The target was a BTB domain-containing protein from a mollusc, possibly a single domain of it: MSELHKIRDGRIKLDIGGHQFTTSLTSLTRDPASMLSAMFSGRHDLKTEADGSYFIDRDGTHFRYILNYLRDGMIKEGTLPLNDNLWRELLTEAEYYQLNDLTEYLSSLLYSKSTPEGDTFV

The starting binder was a nanobody (VHH): QVQLVESGGGLVQAGDSLRLSCAASGRGFSRLSMGWFRQALGKEREFVAVIRGITGSTYYTDSVKGRFTISRDNAKNTVYLQMNSLKPEDTAVYYCARVLWLGIGDDVEGLRPDYWGQGTQVTVSS

This is the structural model for those sequences.
Amino acid sequence: MSELHKIRDGRIKLDIGGHQFTTSLTSLTRDPASMLSAMFSGRHDLKTEADGSYFIDRDGTHFRYILNYLRDGMIKEGTLPLNDNLWRELLTEAEYYQLNDLTEYLSSLLYSKSTPEGDTFV
Amino acid sequence: QVQLVESGGGLVQAGDSLRLSCAASGRGFSRLSMGWFRQALGKEREFVAVIRGITGSTYYTDSVKGRFTISRDNAKNTVYLQMNSLKPEDTAVYYCARVLWLGIGDDVEGLRPDYWGQGTQVTVSS
């Protein structure tokens, strides 16, 4: 019985800069190239806080979007607000967690916003 | 708005090679996924090739694997399609596109083109 099998049967509690989340190992390891997958793959001894959560010293304000992306395996249409500042903040976190596909997607959204004023060509 | 301008099309014989270019305007080109699509007369536009912006990974439709190569030059904001061993069935208008990559991993079914060039005609006679 591998450690991965044992870990995947449990719920994972996260504390992201004071914001609490509960999810599955399957979701956290959805992107095998990500930092989250490396942290929770069973190759590292991770220390929990007293309440059983794993602490990550990052801004957790918008982490729900990262987590839903991992849960769904994609950004579902209509679920990300039209908000450049949100996209920039999420881009920073996607880069931190080494979520390359999400980084590319958010970069594409921000690229579209850089269109010169008055240019109507798509 | 992104502007994409294709060039390099023309009339060639079966077995010949062509290289298509797509010049992109705007900032942030190096982080974009870019693709080539084609539309034969009377048919729907179909995927040909894509190159990822962040990873540089490339993907091709089965009918062109081993014959076509997509590449990019980020300093020139340009994407290329090298087409070797051309066949009459490769005859089409070829379009450059910026693509959104919606999902995790290498599943090309998750790509969504959303900015298109004007197209360049490639005609391959037998």

Residues are numbered sequentially along each chain, not by an antibody scheme. The site was largely helical and rich in acidic side chains. The nanobody's CDR1 and CDR2 loops faced the target between Glu95 and Tyr111, while CDR3 also reached the target loop around Gly73 and Ile75. All structures were computer models, and every effect on binding was predicted from them rather than measured.

## D114Y

Binder Asp114, in CDR3, had no stable contact with the target. The D114Y mutant was flagged as probably binding more tightly than the starting design, and became the current lead. Tyr114 lay against target Ser108, and the nanobody shifted, rearranging its CDR1 contacts. The benefit may have come from removing a negative charge near an acidic surface, rather than from the ring itself.

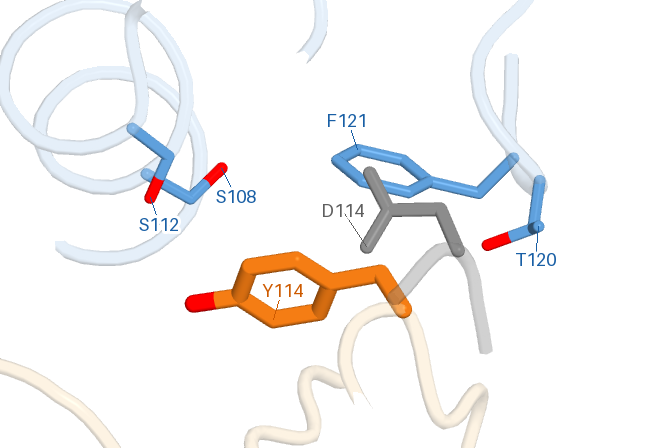
D114Y near target Ser108 and Ser112, with the old side chain gray, the new one orange and target residues blue. These views use one predicted model apiece and draw its polar contacts as dashes; the text goes by what most predictions agree on, which may be fewer bonds.

## L32F

Binder Leu32, in CDR1, rested against target Ser107 and Ser108. Applied to the current lead, L32F was predicted to favor binding strongly, and the swap was kept. Phe32 retained both serines and also reached target Glu104 and Tyr111. The broad ring probably covered these successive turns of helix more fully than leucine could.

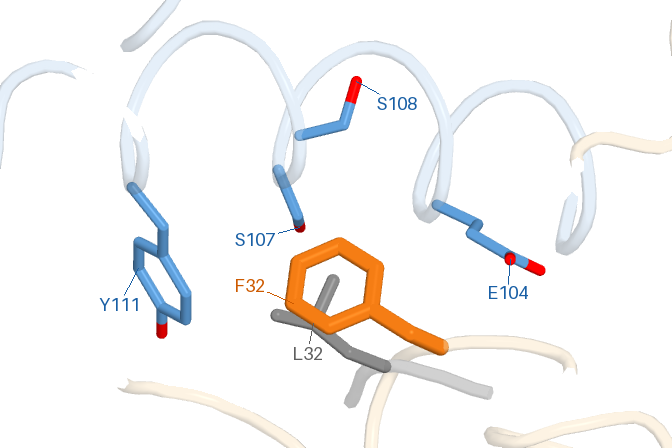
L32F with target Glu104, Ser107, Ser108 and Tyr111.

## L100I

Binder Leu100, in CDR3, touched target Glu104 and Tyr105. Predicted affinity following L100I turned out much lower, so leucine stayed. Ile100 held only Tyr105, and binder Phe32, Ile54 and Leu102 also lost some packing. Moving the side chain's branch next to the backbone apparently spoiled a close fit, even at unchanged size.

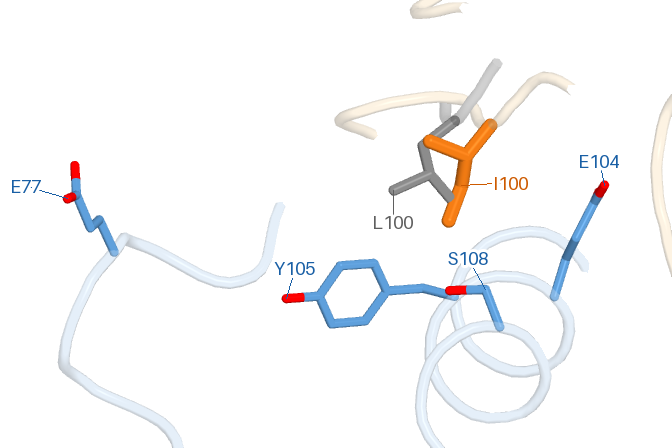
L100I with target Glu77, Glu104, Tyr105 and Ser108.

## W101F

Binder Trp101, in CDR3, leaned on target Asp101. In the model, W101F left the nanobody binding about as tightly as before, and it was not adopted. Phe101 made the same contact, suggesting that a smaller aromatic ring sufficed.

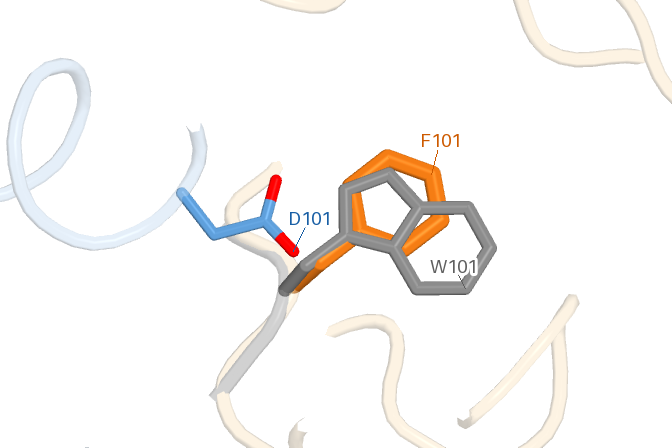
W101F beside target Asp101.

## G103R

Binder Gly103, in CDR3, only grazed target Gly73, Met74 and Asp101. When G103R was compared with the current lead, its predicted binding was judged better, and the swap was carried forward. Arg103 packed against target Met74, and this added surface may explain the gain. Positive charge may also have suited the acidic site, although no new salt bridge appeared.

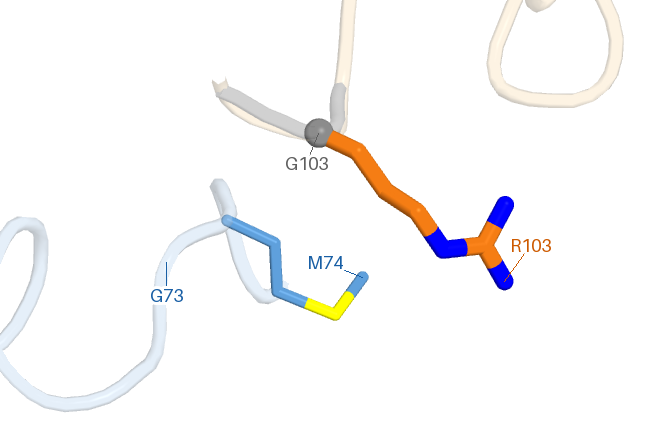
G103R with target Gly73 and Met74.

## R52N

Binder Arg52, in CDR2, formed a salt bridge with target Asp101. The R52N mutant fell far short of the current lead in computed binding and was discarded. The short, neutral asparagine scarcely reached Asp101, and binder Asp106 now sat close to that carboxylate. An attraction had probably given way to a repulsion.

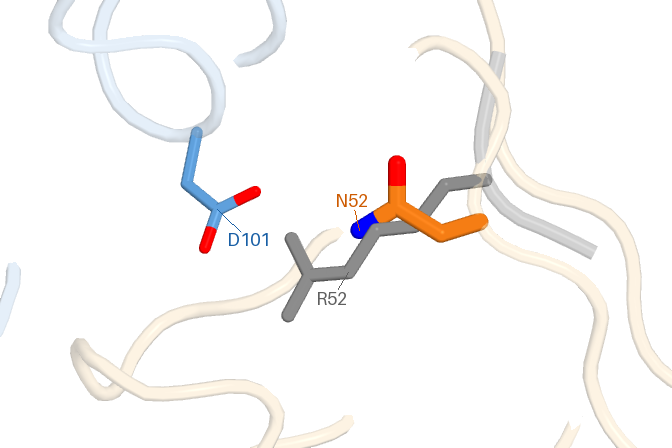
R52N beside target Asp101.

## R31K

Binder Arg31, in CDR1, made a salt bridge to target Glu95, a hydrogen bond to Ser107 and a packing contact with Tyr111. R31K was flagged as probably indistinguishable from the current lead in predicted binding, and arginine remained. Lys31 preserved the salt bridge and hydrogen-bonded to Tyr111, so either cation seemed adequate.

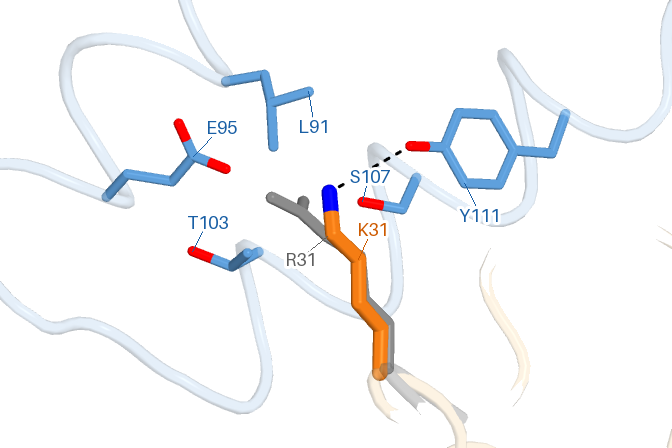
R31K with target Glu95, Ser107 and Tyr111.

## Y114A

Binder Tyr114, introduced earlier in CDR3, lay against target Ser108. Applied to the current lead, Y114A was computed to be roughly neutral for binding, and tyrosine was retained. Ala114 made no lasting contact. The ring therefore looked dispensable in this background, which suggested that D114Y had helped mainly by removing aspartate.

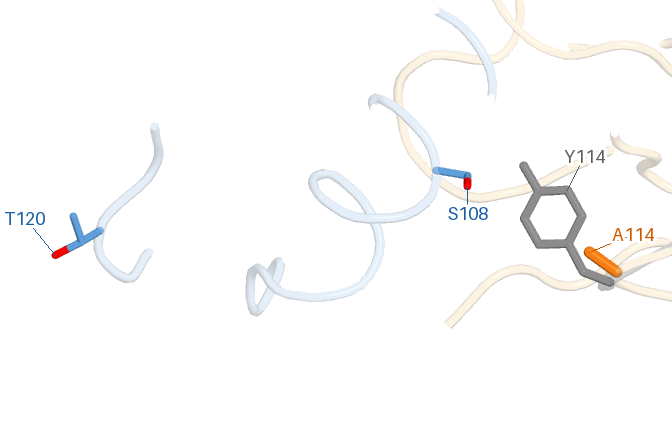
Y114A with target Ser108 and Thr120.

## Y115L

Binder Tyr115, in CDR3, only brushed target Ser112 in the current lead. Modelled affinity following Y115L was essentially unchanged, and the swap was set aside. Leu115 found no regular partner, but there had probably been little to lose.

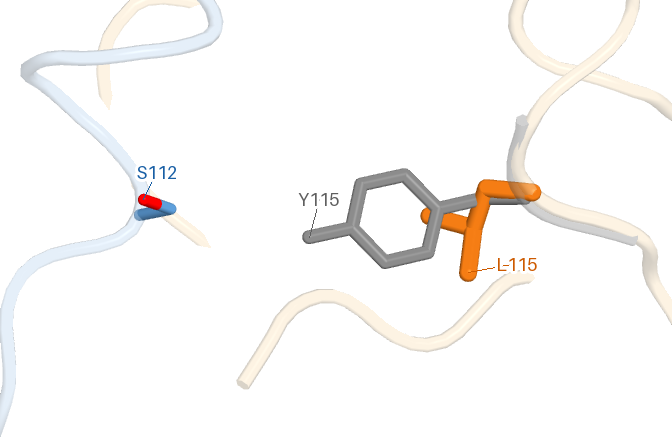
Y115L beside target Ser112.

## R112I

Binder Arg112, in CDR3, lay along target Glu77 and formed a salt bridge with it. R112I was expected to leave the nanobody binding far less tightly, and was rejected. Ile112 had no stable contact, and packing by binder Trp101, Leu102 and Ile104 was also disturbed. The charge pair may have helped hold the whole loop in position.

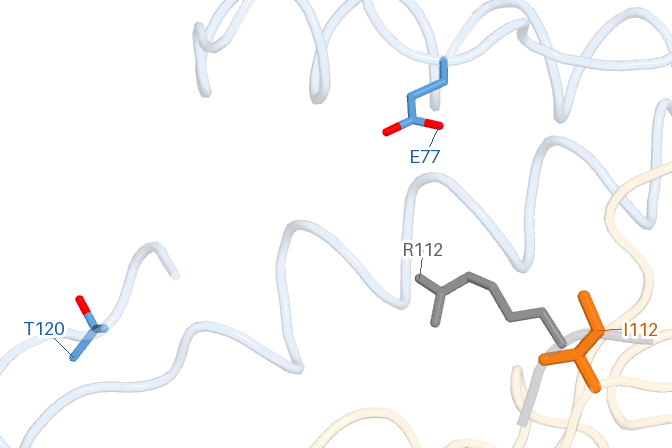
R112I with target Glu77 and Thr120.

## L100P

Binder Leu100, the CDR3 residue against target Glu104 and Tyr105, was next replaced by proline. Compared with the current lead, the mutant's predicted binding was judged far worse, and it was dropped. No reliable bound arrangement emerged, so its contacts could not be read. Proline restricts the backbone and lacks an amide hydrogen, and may have distorted the loop besides removing leucine's packing.

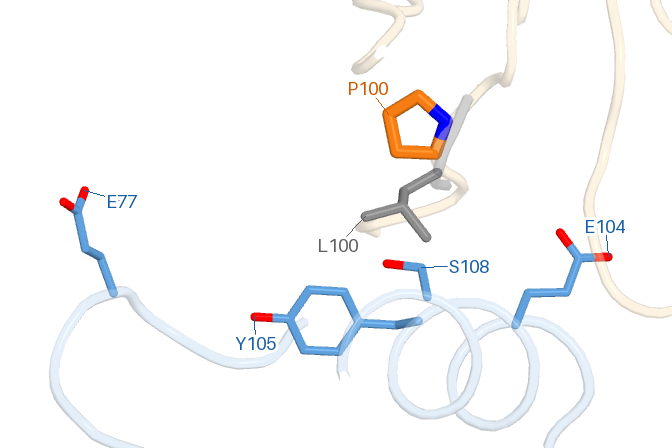
L100P with target Glu77, Glu104, Tyr105 and Ser108.

## I54L

Binder Ile54, in CDR2, sat against target Asn100 and Thr103. The I54L mutant's computed binding paralleled that of the current lead, which stayed in place. Leu54 touched the same residues. Unlike binder position 100, this spot seemed indifferent to where the side chain branched.

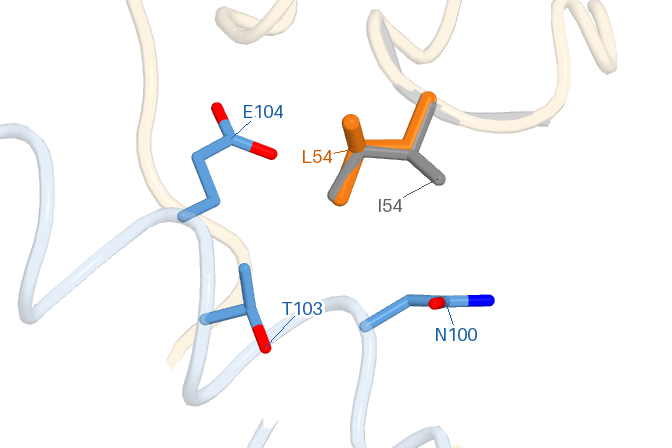
I54L with target Asn100, Thr103 and Glu104.

## I104T

Binder Ile104, in CDR3, nestled among target Arg30, Asp31, Tyr69, Leu70 and Gly73, sharing a backbone hydrogen bond with Gly73. I104T was flagged as probably looser in predicted binding and was not kept. Thr104 preserved that bond and added another to the Gly73 backbone, but lost Arg30, Asp31 and Leu70. The extra polar bond apparently could not repay the lost packing.

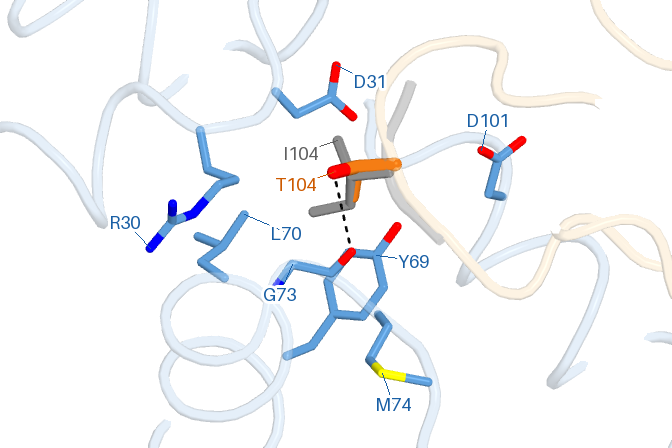
I104T with target Arg30, Asp31, Tyr69, Leu70 and Gly73.

## L102A

Binder Leu102, in CDR3, packed against target Ile75 and Glu77, and its backbone hydrogen-bonded to that of Ile75. Applied to the current lead, L102A was predicted to disfavor binding heavily, so leucine stayed. Ala102 merely skimmed target Gly73 and Met74, and the backbone bond was gone. The larger side chain had probably seated the main chain where that bond could form.

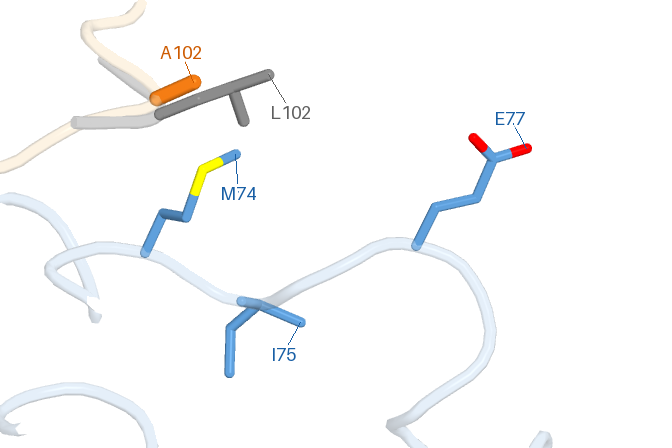
L102A with target Met74, Ile75 and Glu77.

## V99A

Binder Val99, in CDR3, made only glancing contact with target Glu104. Predicted affinity following V99A turned out about the same, and valine was retained. Ala99 was equally marginal, suggesting that this side chain contributed little to the interface.

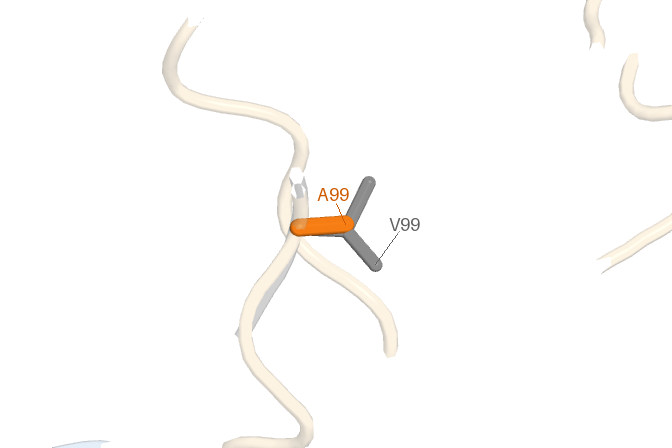
V99A, with no target residue near enough to be drawn.

## G105S

Binder Gly105, in CDR3, lay just within reach of target Asp101. By prediction, G105S left the nanobody binding about as tightly, and the current lead was unchanged. Ser105 had no persistent target partner, so its hydroxyl seemed to be accommodated without being used.

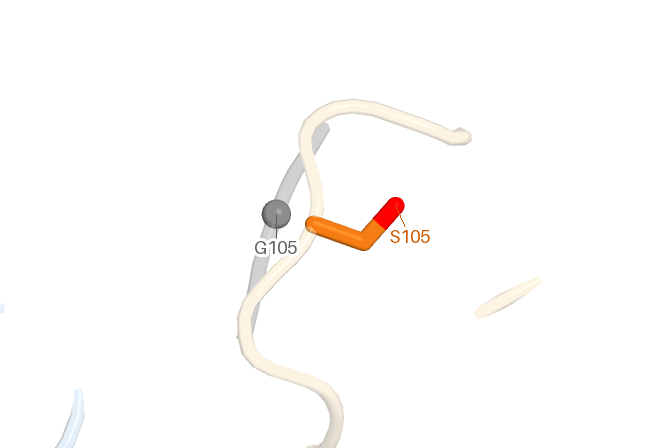
G105S, with no target residue close enough to appear.

## T55V

Binder Thr55, in CDR2, lightly touched target Asn100. Set against the current lead, T55V was judged equivalent in modelled binding and was not taken up. Val55, similar in shape, made the same faint contact, implying that the threonine hydroxyl mattered little.

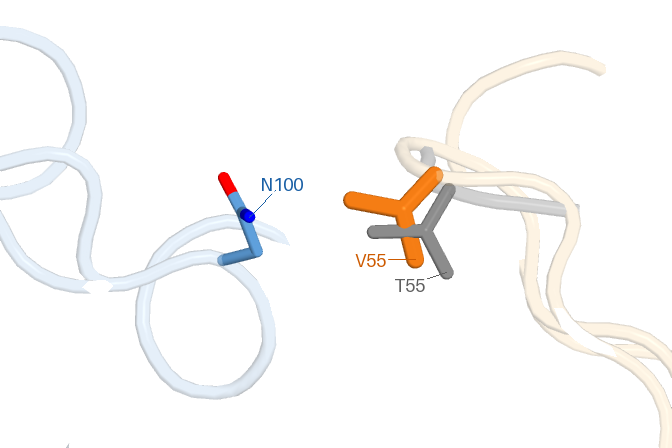
T55V beside target Asn100.

## R31Y

Binder Arg31, the CDR1 partner of target Glu95, Ser107 and Tyr111, was changed to tyrosine. The mutant's predicted binding paralleled that of the current lead, and arginine again remained. Tyr31 hydrogen-bonded to target Glu95 and lay against Thr103, Ser107 and Tyr111. Broader packing plausibly offset the lost salt bridge.

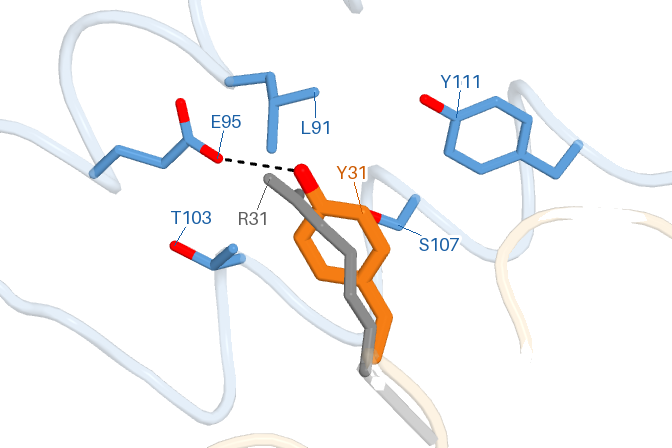
R31Y with target Glu95, Thr103, Ser107 and Tyr111.

## The resulting design

The best design overall was L32F/G103R/D114Y, predicted to bind far better than the starting nanobody, with a confidently modelled interface: QVQLVESGGGLVQAGDSLRLSCAASGRGFSRFSMGWFRQALGKEREFVAVIRGITGSTYYTDSVKGRFTISRDNAKNTVYLQMNSLKPEDTAVYYCARVLWLRIGDDVEGLRPYYWGQGTQVTVSS

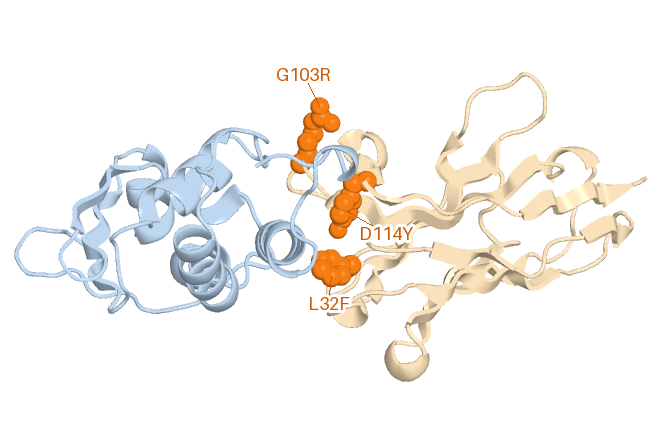
The whole final complex, with the target pale blue, the binder pale orange and the side chains that differ from the start as orange spheres.

## What the target asked of a binder

The predictions favored closely fitted hydrophobic side chains at the core of the interface. Binder Phe32 spanned the target helix from Glu104 to Tyr111, and binder Leu100 met target Glu104 and Tyr105. Binder Leu102 and Ile104 combined packing with backbone hydrogen bonds to target Ile75 and Gly73, respectively.

Around this core, the models favored arginine at binder positions 52 and 112, paired with target Asp101 and Glu77, and at 103, against target Met74. Binder position 31 could engage target Glu95 through arginine, lysine or tyrosine. Position 101 accepted either aromatic residue tried and position 54 either leucine or isoleucine, while the peripheral positions 55, 99, 105 and 115 each tolerated the swap made there.

The predictions argued against aspartate at binder position 114, isoleucine or proline at 100, smaller side chains at 102 or 104, and loss of the salt bridges at 52 and 112.